Student: The target is KhpA, a small RNA-binding protein from Actinomycetota; the stretch used here may be one domain of it. The binder is a nanobody, and residue numbers simply count along each chain as shown.
Target sequence: MTDAADKVEGLVEFVARSLVDEPDSVTVTSFEEDDGTLVIEVSASGSEVGKLIGRGGRTINAIRSVVRAAAVKREQRILVDVVDPE
Starting nanobody: QVQLQESGGGLVQTGGSLRLSCKASGRSISDSSMAWSRQAPGKQREFVASISHNGGRTYYSGSVKGRFTVSRDNAKETVYLQMNDLKPEDSAVYYCAAAEEYSSRKYLELYDYWGRGTQVTVSS

Folding the sequences together gives this model.
């Protein structure tokens, strides 16, 4: 994992922890797909996941927009997904 | 935007197999995560399976894991659901879904486009 990927992961974690009432329930992990795509997975407790997604996906899409802007120089597709903690 | 059309449903006996197809048109789905869900009469729509944009990651609900396989052929703009060892509990309308700009697994509210569904009926 490159330093730039770690910085994007850290950015997502910071924002996600700021959006929920239980920051310790937030877990962010990442991995690369075979085609070089970086996938960042965000989870929170079931009662908090709605805060990450937002009405009509508005919140998670804002996070995705920031990540996309931060990734412009990398020439790597970066996707952000909300997943089950288990 | 994108139009999704499921096909391949029908009547099958317990233990049988069916293969569902979901054809996309209007816009390419090669950058989209895709999912299958199902809804039986009187029940809530439930997640069945999902597949990442390039097919590298697949996820299954516990009730179908080991029996169902999701796959995709991006050149044909098509997603498949192979259903083996079918049970009466699998009887439902099966829906295909696409996420516009993000990879999503089980959170169906993040899928933006939905097909009209195809009926699967498993008889005892």
């Amino acid at each position: 994992m490159t330093d730039a990927a770690d910085k994007v992961e850290g950015l997502v974690e910071f924002v996600a922890r700021s959006l929920v009432d239980e920051p310790d329930s937030v877990t962010v992990t990442s991995f690369e797909e075979d085609d070089g795509t970086l996938v960042i997975e965000v989870s929170a407790s079931g009662s908090e996941v709605g805060k990450l997604i937002g009405r009509g996906g508005r919140t998670i899409n804002a996070i995705r927009s920031v990540v996309r802007a931060a990734a412009v120089k990398r020439e790597q597709r970066i996707l952000v997904d909300v997943v089950d903690p288990e | 935007q994108v139009q999704l059309q499921e096909s391949g449903g029908g009547l099958v006996q317990t233990g049988g197999s069916l293969r569902l197809s979901c054809k996309a048109s209007g816009r390419s789905i090669s950058d989209s995560s895709m999912a299958w869900s199902r809804q039986a009469p009187g029940k809530q729509r439930e997640f069945v399976a999902s597949i990442s944009h390039n097919g590298g990651r697949t996820y299954y609900s516990g009730s179908v894991k080991g029996r169902f396989t999701v796959s995709r052929d991006n050149a044909k703009e098509t997603v498949y659901l192979q259903m083996n060892d079918l049970k009466p509990e699998d009887s439902a309308v099966y829906y295909c879904a696409a996420a516009e700009e993000y990879s999503s697994r089980k959170y169906l509210e993040l899928y933006d486009y939905w097909g009209r569904g195809t009926q699967v009926t498993v008889s005892s």
What does the site look like?

Tutor: It is a mixed surface. Target helices supply greasy Val49, Ile53 and Ile60 beside basic Arg64 and Arg68. Neighbouring strands add Phe31, Val39, Leu79, Val80, Val82 and Val83, along with acidic Glu33, Glu41 and Asp81. Loops bring Asp35, Arg77 and Asp84. The structures and the outcome of every trial are computed, not measured in a laboratory.

Student: Trial 1 makes two changes in CDR3, R105G and L110R. Binder Arg105 pairs with target Glu41 and rests on Val83, while Leu110 sits against Ile53. What happens?

Tutor: The double change ranks lower than the start, which stays the running best. The model offers no reliable placement for either new residue. One inference is that a charged Arg110 suits greasy Ile53 poorly, but the pair cannot say which change matters.

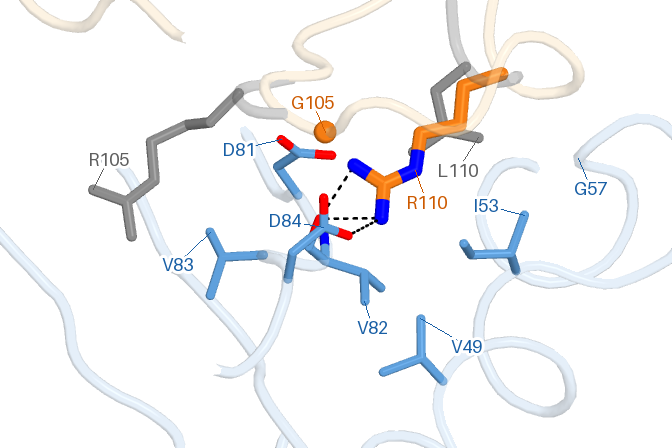
R105G and L110R near target Val49, Ile53, Val82, Val83 and Asp84, with the old side chains gray, the new ones orange and the target's residues blue. In every panel, a dashed line is a polar contact in that particular model; the text follows the consensus of the predictions, so the two can differ.

Student: Trial 2 returns to the start and pairs N54D in CDR2 with S104P in CDR3. Asn54 has only slight contact with target Glu33 and Asp35; Ser104 hydrogen-bonds through its backbone to Asp81.

Tutor: This pair is predicted to bind worse, so the start is kept. The new contacts can't be read with confidence. Asp54 would put a negative charge near two acidic target residues, and proline has no backbone N–H to offer. Either could contribute.

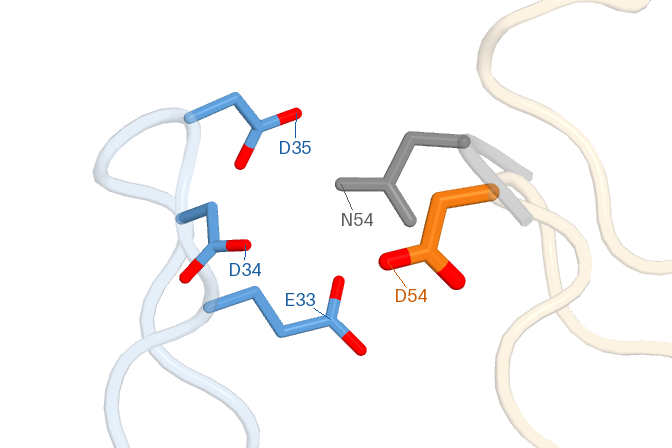
N54D beside target Glu33, Asp34 and Asp35.

Student: Trial 3 is a single CDR3 change, E109Y. Glu109 lies against target Ile53. Does an aromatic ring do better there?

Tutor: Predicted affinity falls, and the running best is unchanged. Tyr109 has no dependable modelled position, so the contacts leave the result unexplained. Tyrosine's greater bulk may be hard to fit, though that is only an inference.

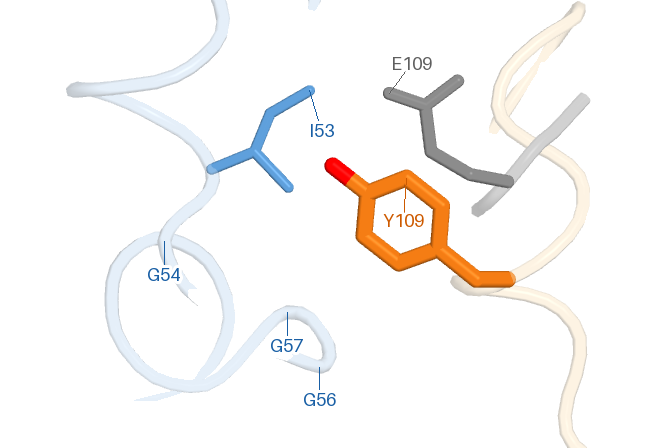
E109Y near target Ile53, Gly54, Gly56 and Gly57.

Student: Trial 4 combines Y102F and Y107K in CDR3. Tyr102 lies against target Arg64, and Tyr107 covers Val49, Ile53, Val82 and Val83.

Tutor: Together they are predicted to weaken binding, and the start still leads. Neither replacement is placed reliably, so the contacts don't explain the drop, and nothing here separates one change from the other.

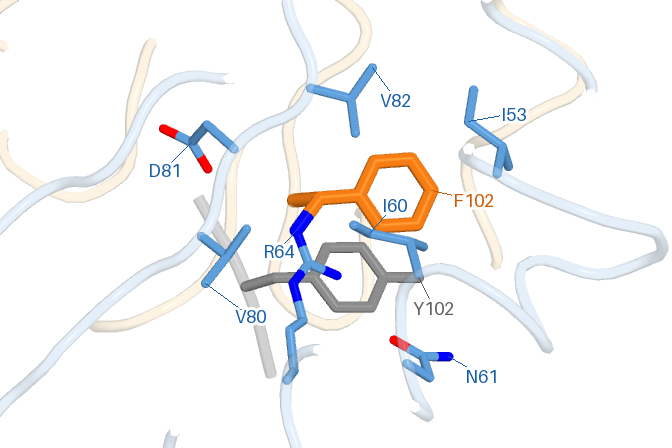
Y102F near target Ile53, Ile60, Arg64, Val80 and Val82.

Student: Trial 5 tries E101D with Y107V, again in CDR3. Glu101 pairs with target Arg68, and Tyr107 covers the same four greasy residues as before.

Tutor: The variant ranks below the start and is set aside. Its contacts are too uncertain to interpret. Asp101 keeps the negative charge and Val107 stays greasy, but both are smaller than what they replace, so lost reach is a reasonable guess for either.

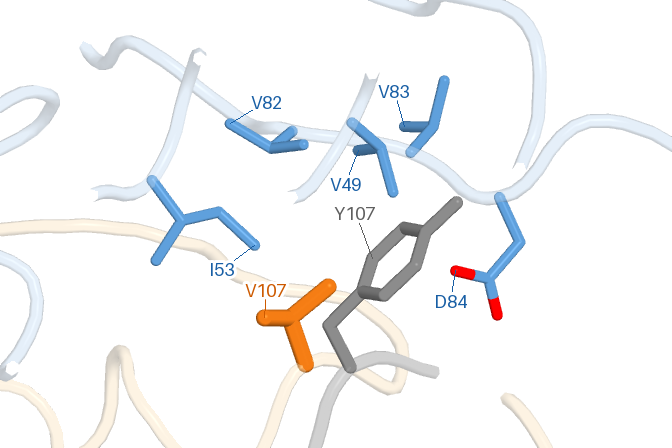
Y107V near target Val49, Ile53, Val82, Val83 and Asp84.

Student: Trial 6 makes neighbouring CDR3 changes, R105G and K106T. Arg105 pairs with target Glu41 and touches Val83; Lys106 pairs with Asp84 and lies against it.

Tutor: This pair is predicted to improve binding, and both changes carry forward in a new running best. Gly105 makes only faint contact with Val82 and Val83. Thr106 hydrogen-bonds backbone to backbone with Val82, and its side chain bonds to the backbone of Asp84. Elsewhere, binder Arg57 gains a salt bridge with Asp81, and Tyr59 a hydrogen bond to Glu41. Perhaps the smaller residues let the loop sit closer, but the two changes aren't separated.

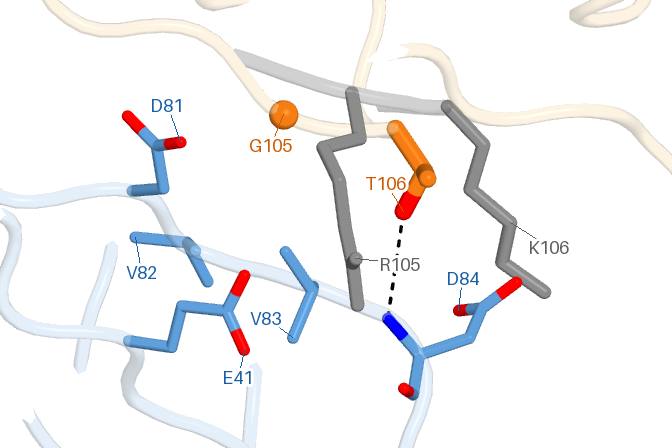
R105G and K106T near target Glu41, Asp81, Val82, Val83 and Asp84.

Student: Trial 7 adds R57H in CDR2 and S104G in CDR3 to that design. Arg57 now packs on target Phe31 and Val39 and pairs with Glu33 and Asp81. Ser104 has its backbone bond to Asp81.

Tutor: The result ranks far higher and becomes the running best, with both changes kept. His57 holds the same packing and hydrogen-bonds to Glu33 and Asp81. Gly104 makes backbone hydrogen bonds to Arg64, Asp81 and Val82. Glycine's flexibility may help the loop reach them, but the gain belongs to the pair.

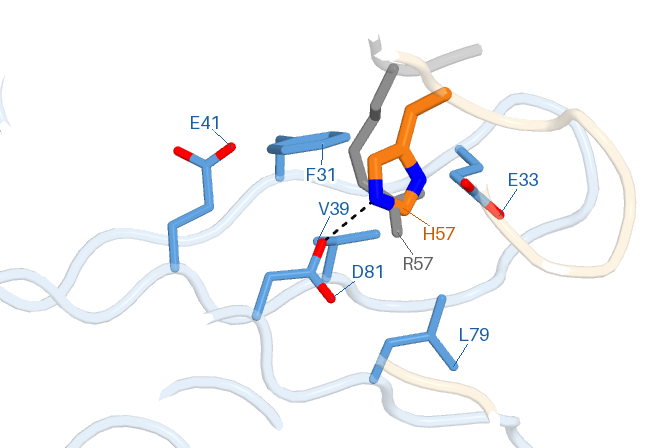
R57H near target Phe31, Glu33, Val39, Leu79 and Asp81.

Student: Trial 8 changes one CDR2 residue, G56A. Gly56 has only a light touch on target Glu33.

Tutor: Predicted affinity falls, so Gly56 stays. Ala56 actually packs on Glu33, and binder Tyr107 gains a hydrogen bond to Asp84, while Ser103 loses its contact with Leu79. The contacts don't account clearly for the drop; the added methyl group may cost some flexibility.

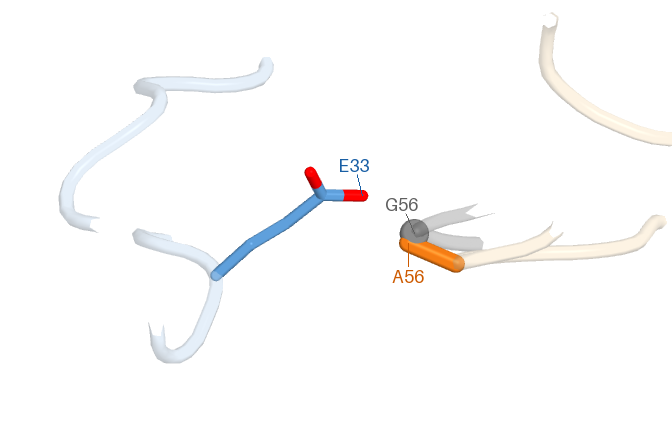
G56A beside target Glu33.

Student: Trial 9 is Y102P in CDR3. In the running best, Tyr102 hydrogen-bonds to target Arg77 and packs on Arg77 and Leu79.

Tutor: The change is predicted to strengthen binding, and Pro102 joins the running best. Yet it only grazes Arg77 and Leu79, and Ser103 loses its packing on Leu79. The contact list therefore doesn't explain the gain. A stiffer loop, which proline can give, is one possibility.

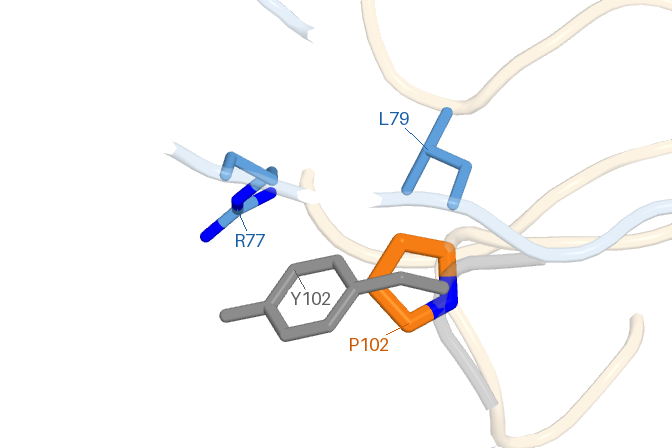
Y102P near target Arg77 and Leu79.

Student: Trial 10 pairs H53D in CDR2 with S103I in CDR3. His53 hydrogen-bonds to target Arg77 and packs on it and Leu79. Ser103 packs on Arg64 and Val80, and its side chain bonds to the backbone of Val80.

Tutor: The pair is predicted to bind much worse and is dropped. Asp53 does form a salt bridge with Arg77, but the Leu79 packing goes. Ile103 packs on Ile60 and Arg64, yet cannot replace serine's hydrogen bond. Contacts from His57, Glu101 and Gly104 are lost too. The new salt bridge evidently doesn't make up for the whole set of losses.

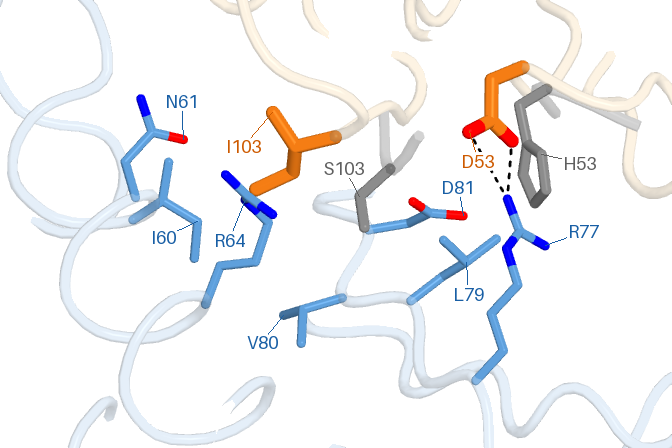
H53D and S103I near target Ile60, Arg64, Arg77, Leu79 and Val80.

Student: Trial 11 tests S103I again, this time with G105V. Ser103 has the contacts just described; Gly105 lightly touches target Asp81, Val82 and Val83.

Tutor: Predicted affinity falls sharply, leaving the running best in place. No trustworthy pose shows what the new residues do. Ile103 again lacks a side chain able to hydrogen-bond, and Val105 adds bulk where glycine sat, so both remain suspects.

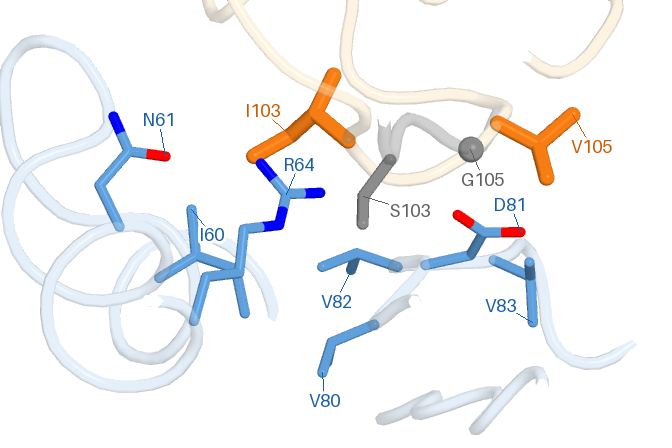
S103I and G105V laid onto the earlier design's pose, near target Ile60, Arg64, Val80, Val82 and Val83.

Student: Trial 12 puts valine at two CDR2 positions, N54V and H57V. Asn54 hydrogen-bonds to target Asp35. His57 packs on Phe31 and Val39 and hydrogen-bonds to Glu33 and Asp81.

Tutor: This variant ranks far lower, and neither valine is kept. Val54 scarcely meets Asp35, and Val57 packs only on Glu33. Valine's side chain can't hydrogen-bond to these acids, which probably hurts, though the share of each change is unknown.

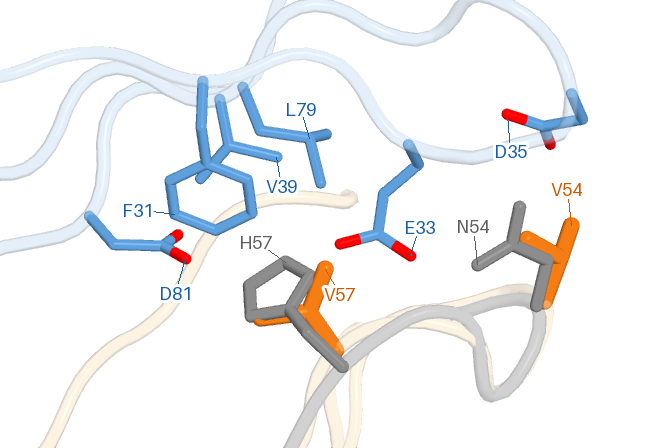
N54V and H57V near target Phe31, Glu33, Asp35, Val39 and Asp81.

Student: Trial 13 is Y59F in CDR2, which removes a single hydroxyl. Tyr59 hydrogen-bonds to target Glu41 and Asp81 and packs on both and on Val83.

Tutor: It is predicted to impair binding severely, so Tyr59 stays. Phe59 still packs on Glu41 and Val83, but both hydrogen bonds are gone. As this is the only change, the hydroxyl looks important beside those two acids.

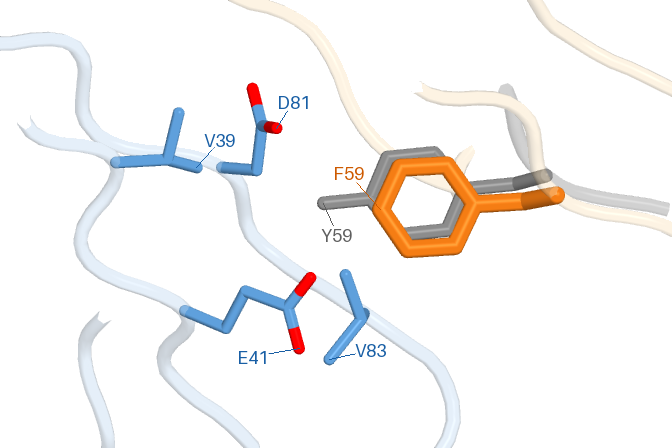
Y59F near target Val39, Glu41, Asp81 and Val83.

Student: Trial 14 is H57R, which brings arginine back at 57 in the current design. His57 has the packing and hydrogen bonds described above. Would a full positive charge suit Glu33 and Asp81 better?

Tutor: The arginine version is predicted to bind worse, and His57 is retained. Arg57 keeps the packing on Phe31 and Val39 and makes salt bridges with both acids. However, binder His53 loses its packing on Arg77 and Leu79, which may offset that benefit.

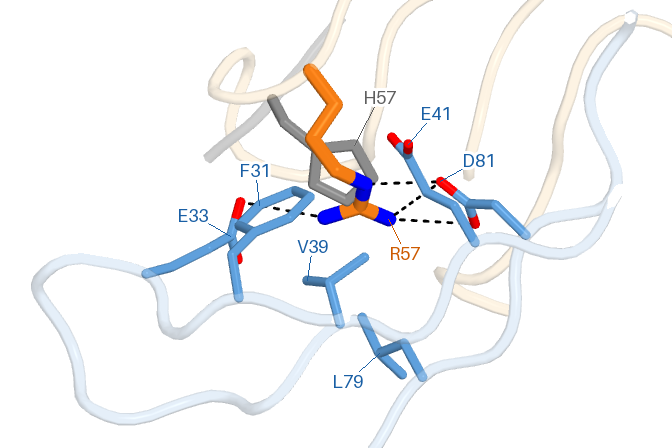
H57R near target Phe31, Glu33, Val39, Leu79 and Asp81.

Student: Trial 15 joins G56P in CDR2 to G105D in CDR3. Both glycines make only light contact, Gly56 with target Glu33 and Gly105 with Asp81, Val82 and Val83.

Tutor: The combination ranks far below the running best, which stands. Pro56 packs on Glu33. Asp105 pairs with Arg64 and bonds to the backbone of Val82, but also sits close to Asp81, where like charges repel. His53 and Ser103 lose packing as well. The two changes can't be told apart.

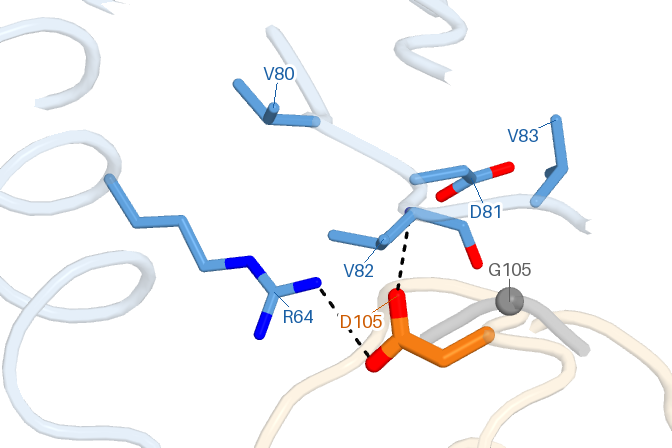
G105D near target Arg64, Val80, Asp81, Val82 and Val83.

Student: Trial 16 is T106Y in CDR3. Thr106 shares a backbone hydrogen bond with target Val82, packs on Val83, and bonds through its side chain to the backbone of Asp84.

Tutor: Predicted affinity drops, so Thr106 remains. Tyr106 keeps the Val82 bond and packs on Val83 and Asp84, but the side-chain bond to Asp84's backbone disappears. That loss is a likely reason.

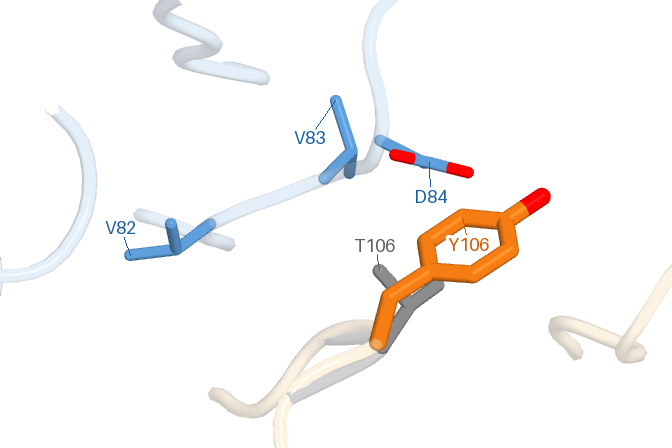
T106Y near target Val82, Val83 and Asp84.

Student: Trial 17 is Y107K, now on its own. Tyr107 packs on target Val49, Ile53, Val82, Val83 and Asp84.

Tutor: Predicted binding is about level, so the running best is not replaced. Lys107 still packs on Val49, Ile53 and Val82 and gains a salt bridge with Asp84. That attraction may balance the lost aromatic contact, while packing by His53 on Arg77 and Leu79 is lost.

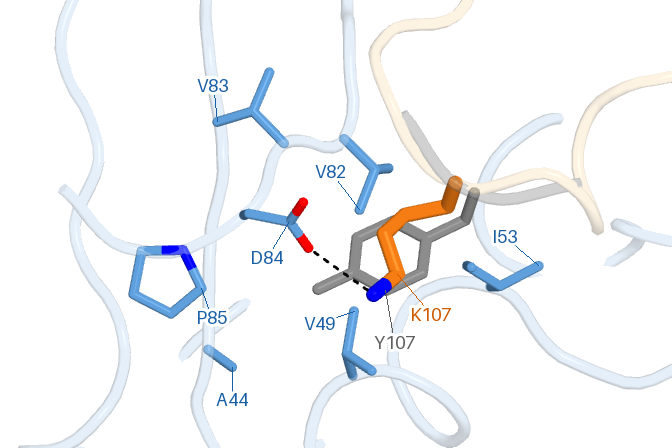
Y107K near target Val49, Ile53, Val82, Val83 and Asp84.

Student: Which design comes out on top overall?

Tutor: The one from trial 9, carrying R57H, Y102P, S104G, R105G and K106T. It ranks far higher than the start.
Final nanobody: QVQLQESGGGLVQTGGSLRLSCKASGRSISDSSMAWSRQAPGKQREFVASISHNGGHTYYSGSVKGRFTVSRDNAKETVYLQMNDLKPEDSAVYYCAAAEEPSGGTYLELYDYWGRGTQVTVSS

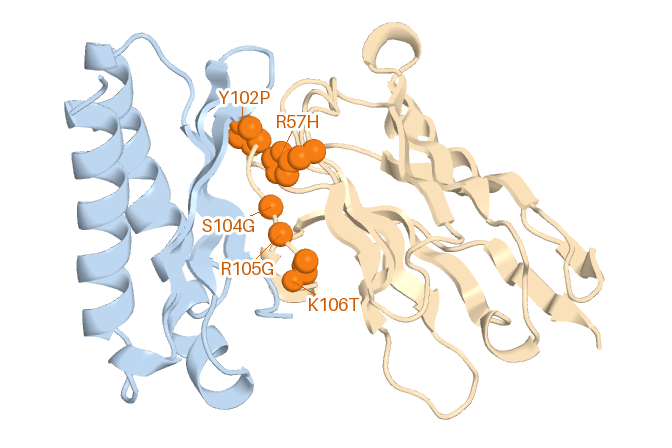
The whole final complex, with the target pale blue, the binder pale orange and the side chains that differ from the start as orange spheres.

Student: So what does this target want from a binder?

Tutor: In CDR2, the predictions favor polar side chains facing the target's acids: Tyr59, hydroxyl included, for Glu41 and Asp81, and His57 for Glu33 and Asp81, where arginine ranks lower. Asn54 reaches Asp35, and His53 covers Arg77 and Leu79; changes at both were tested only in pairs, so their own weight is less certain. Gly56 is best left alone, since even alanine ranks lower.

In CDR3, they favor a compact stretch along the strand from Val80 to Asp84. Thr106 beats tyrosine there. Gly104 and Gly105 each arrive in a pair that ranks higher, though Gly105 also appears in a pair that ranks lower. Ser103 bonds to Val80's backbone, and both pairs replacing it with isoleucine rank far lower. Pro102 helps for reasons the contacts don't show. Position 107 needs reach over Val49 and Ile53, and tyrosine or lysine serves about equally in the final design. Glu109 is better than tyrosine, and Leu110 offers Ile53 a greasy partner.

What to avoid, as far as the predictions go, is extra bulk at the tight loop positions, probably negative charge near Asp81, and greasy side chains where the target offers hydrogen bonds. A new salt bridge is no guarantee of gain if it costs neighbouring contacts.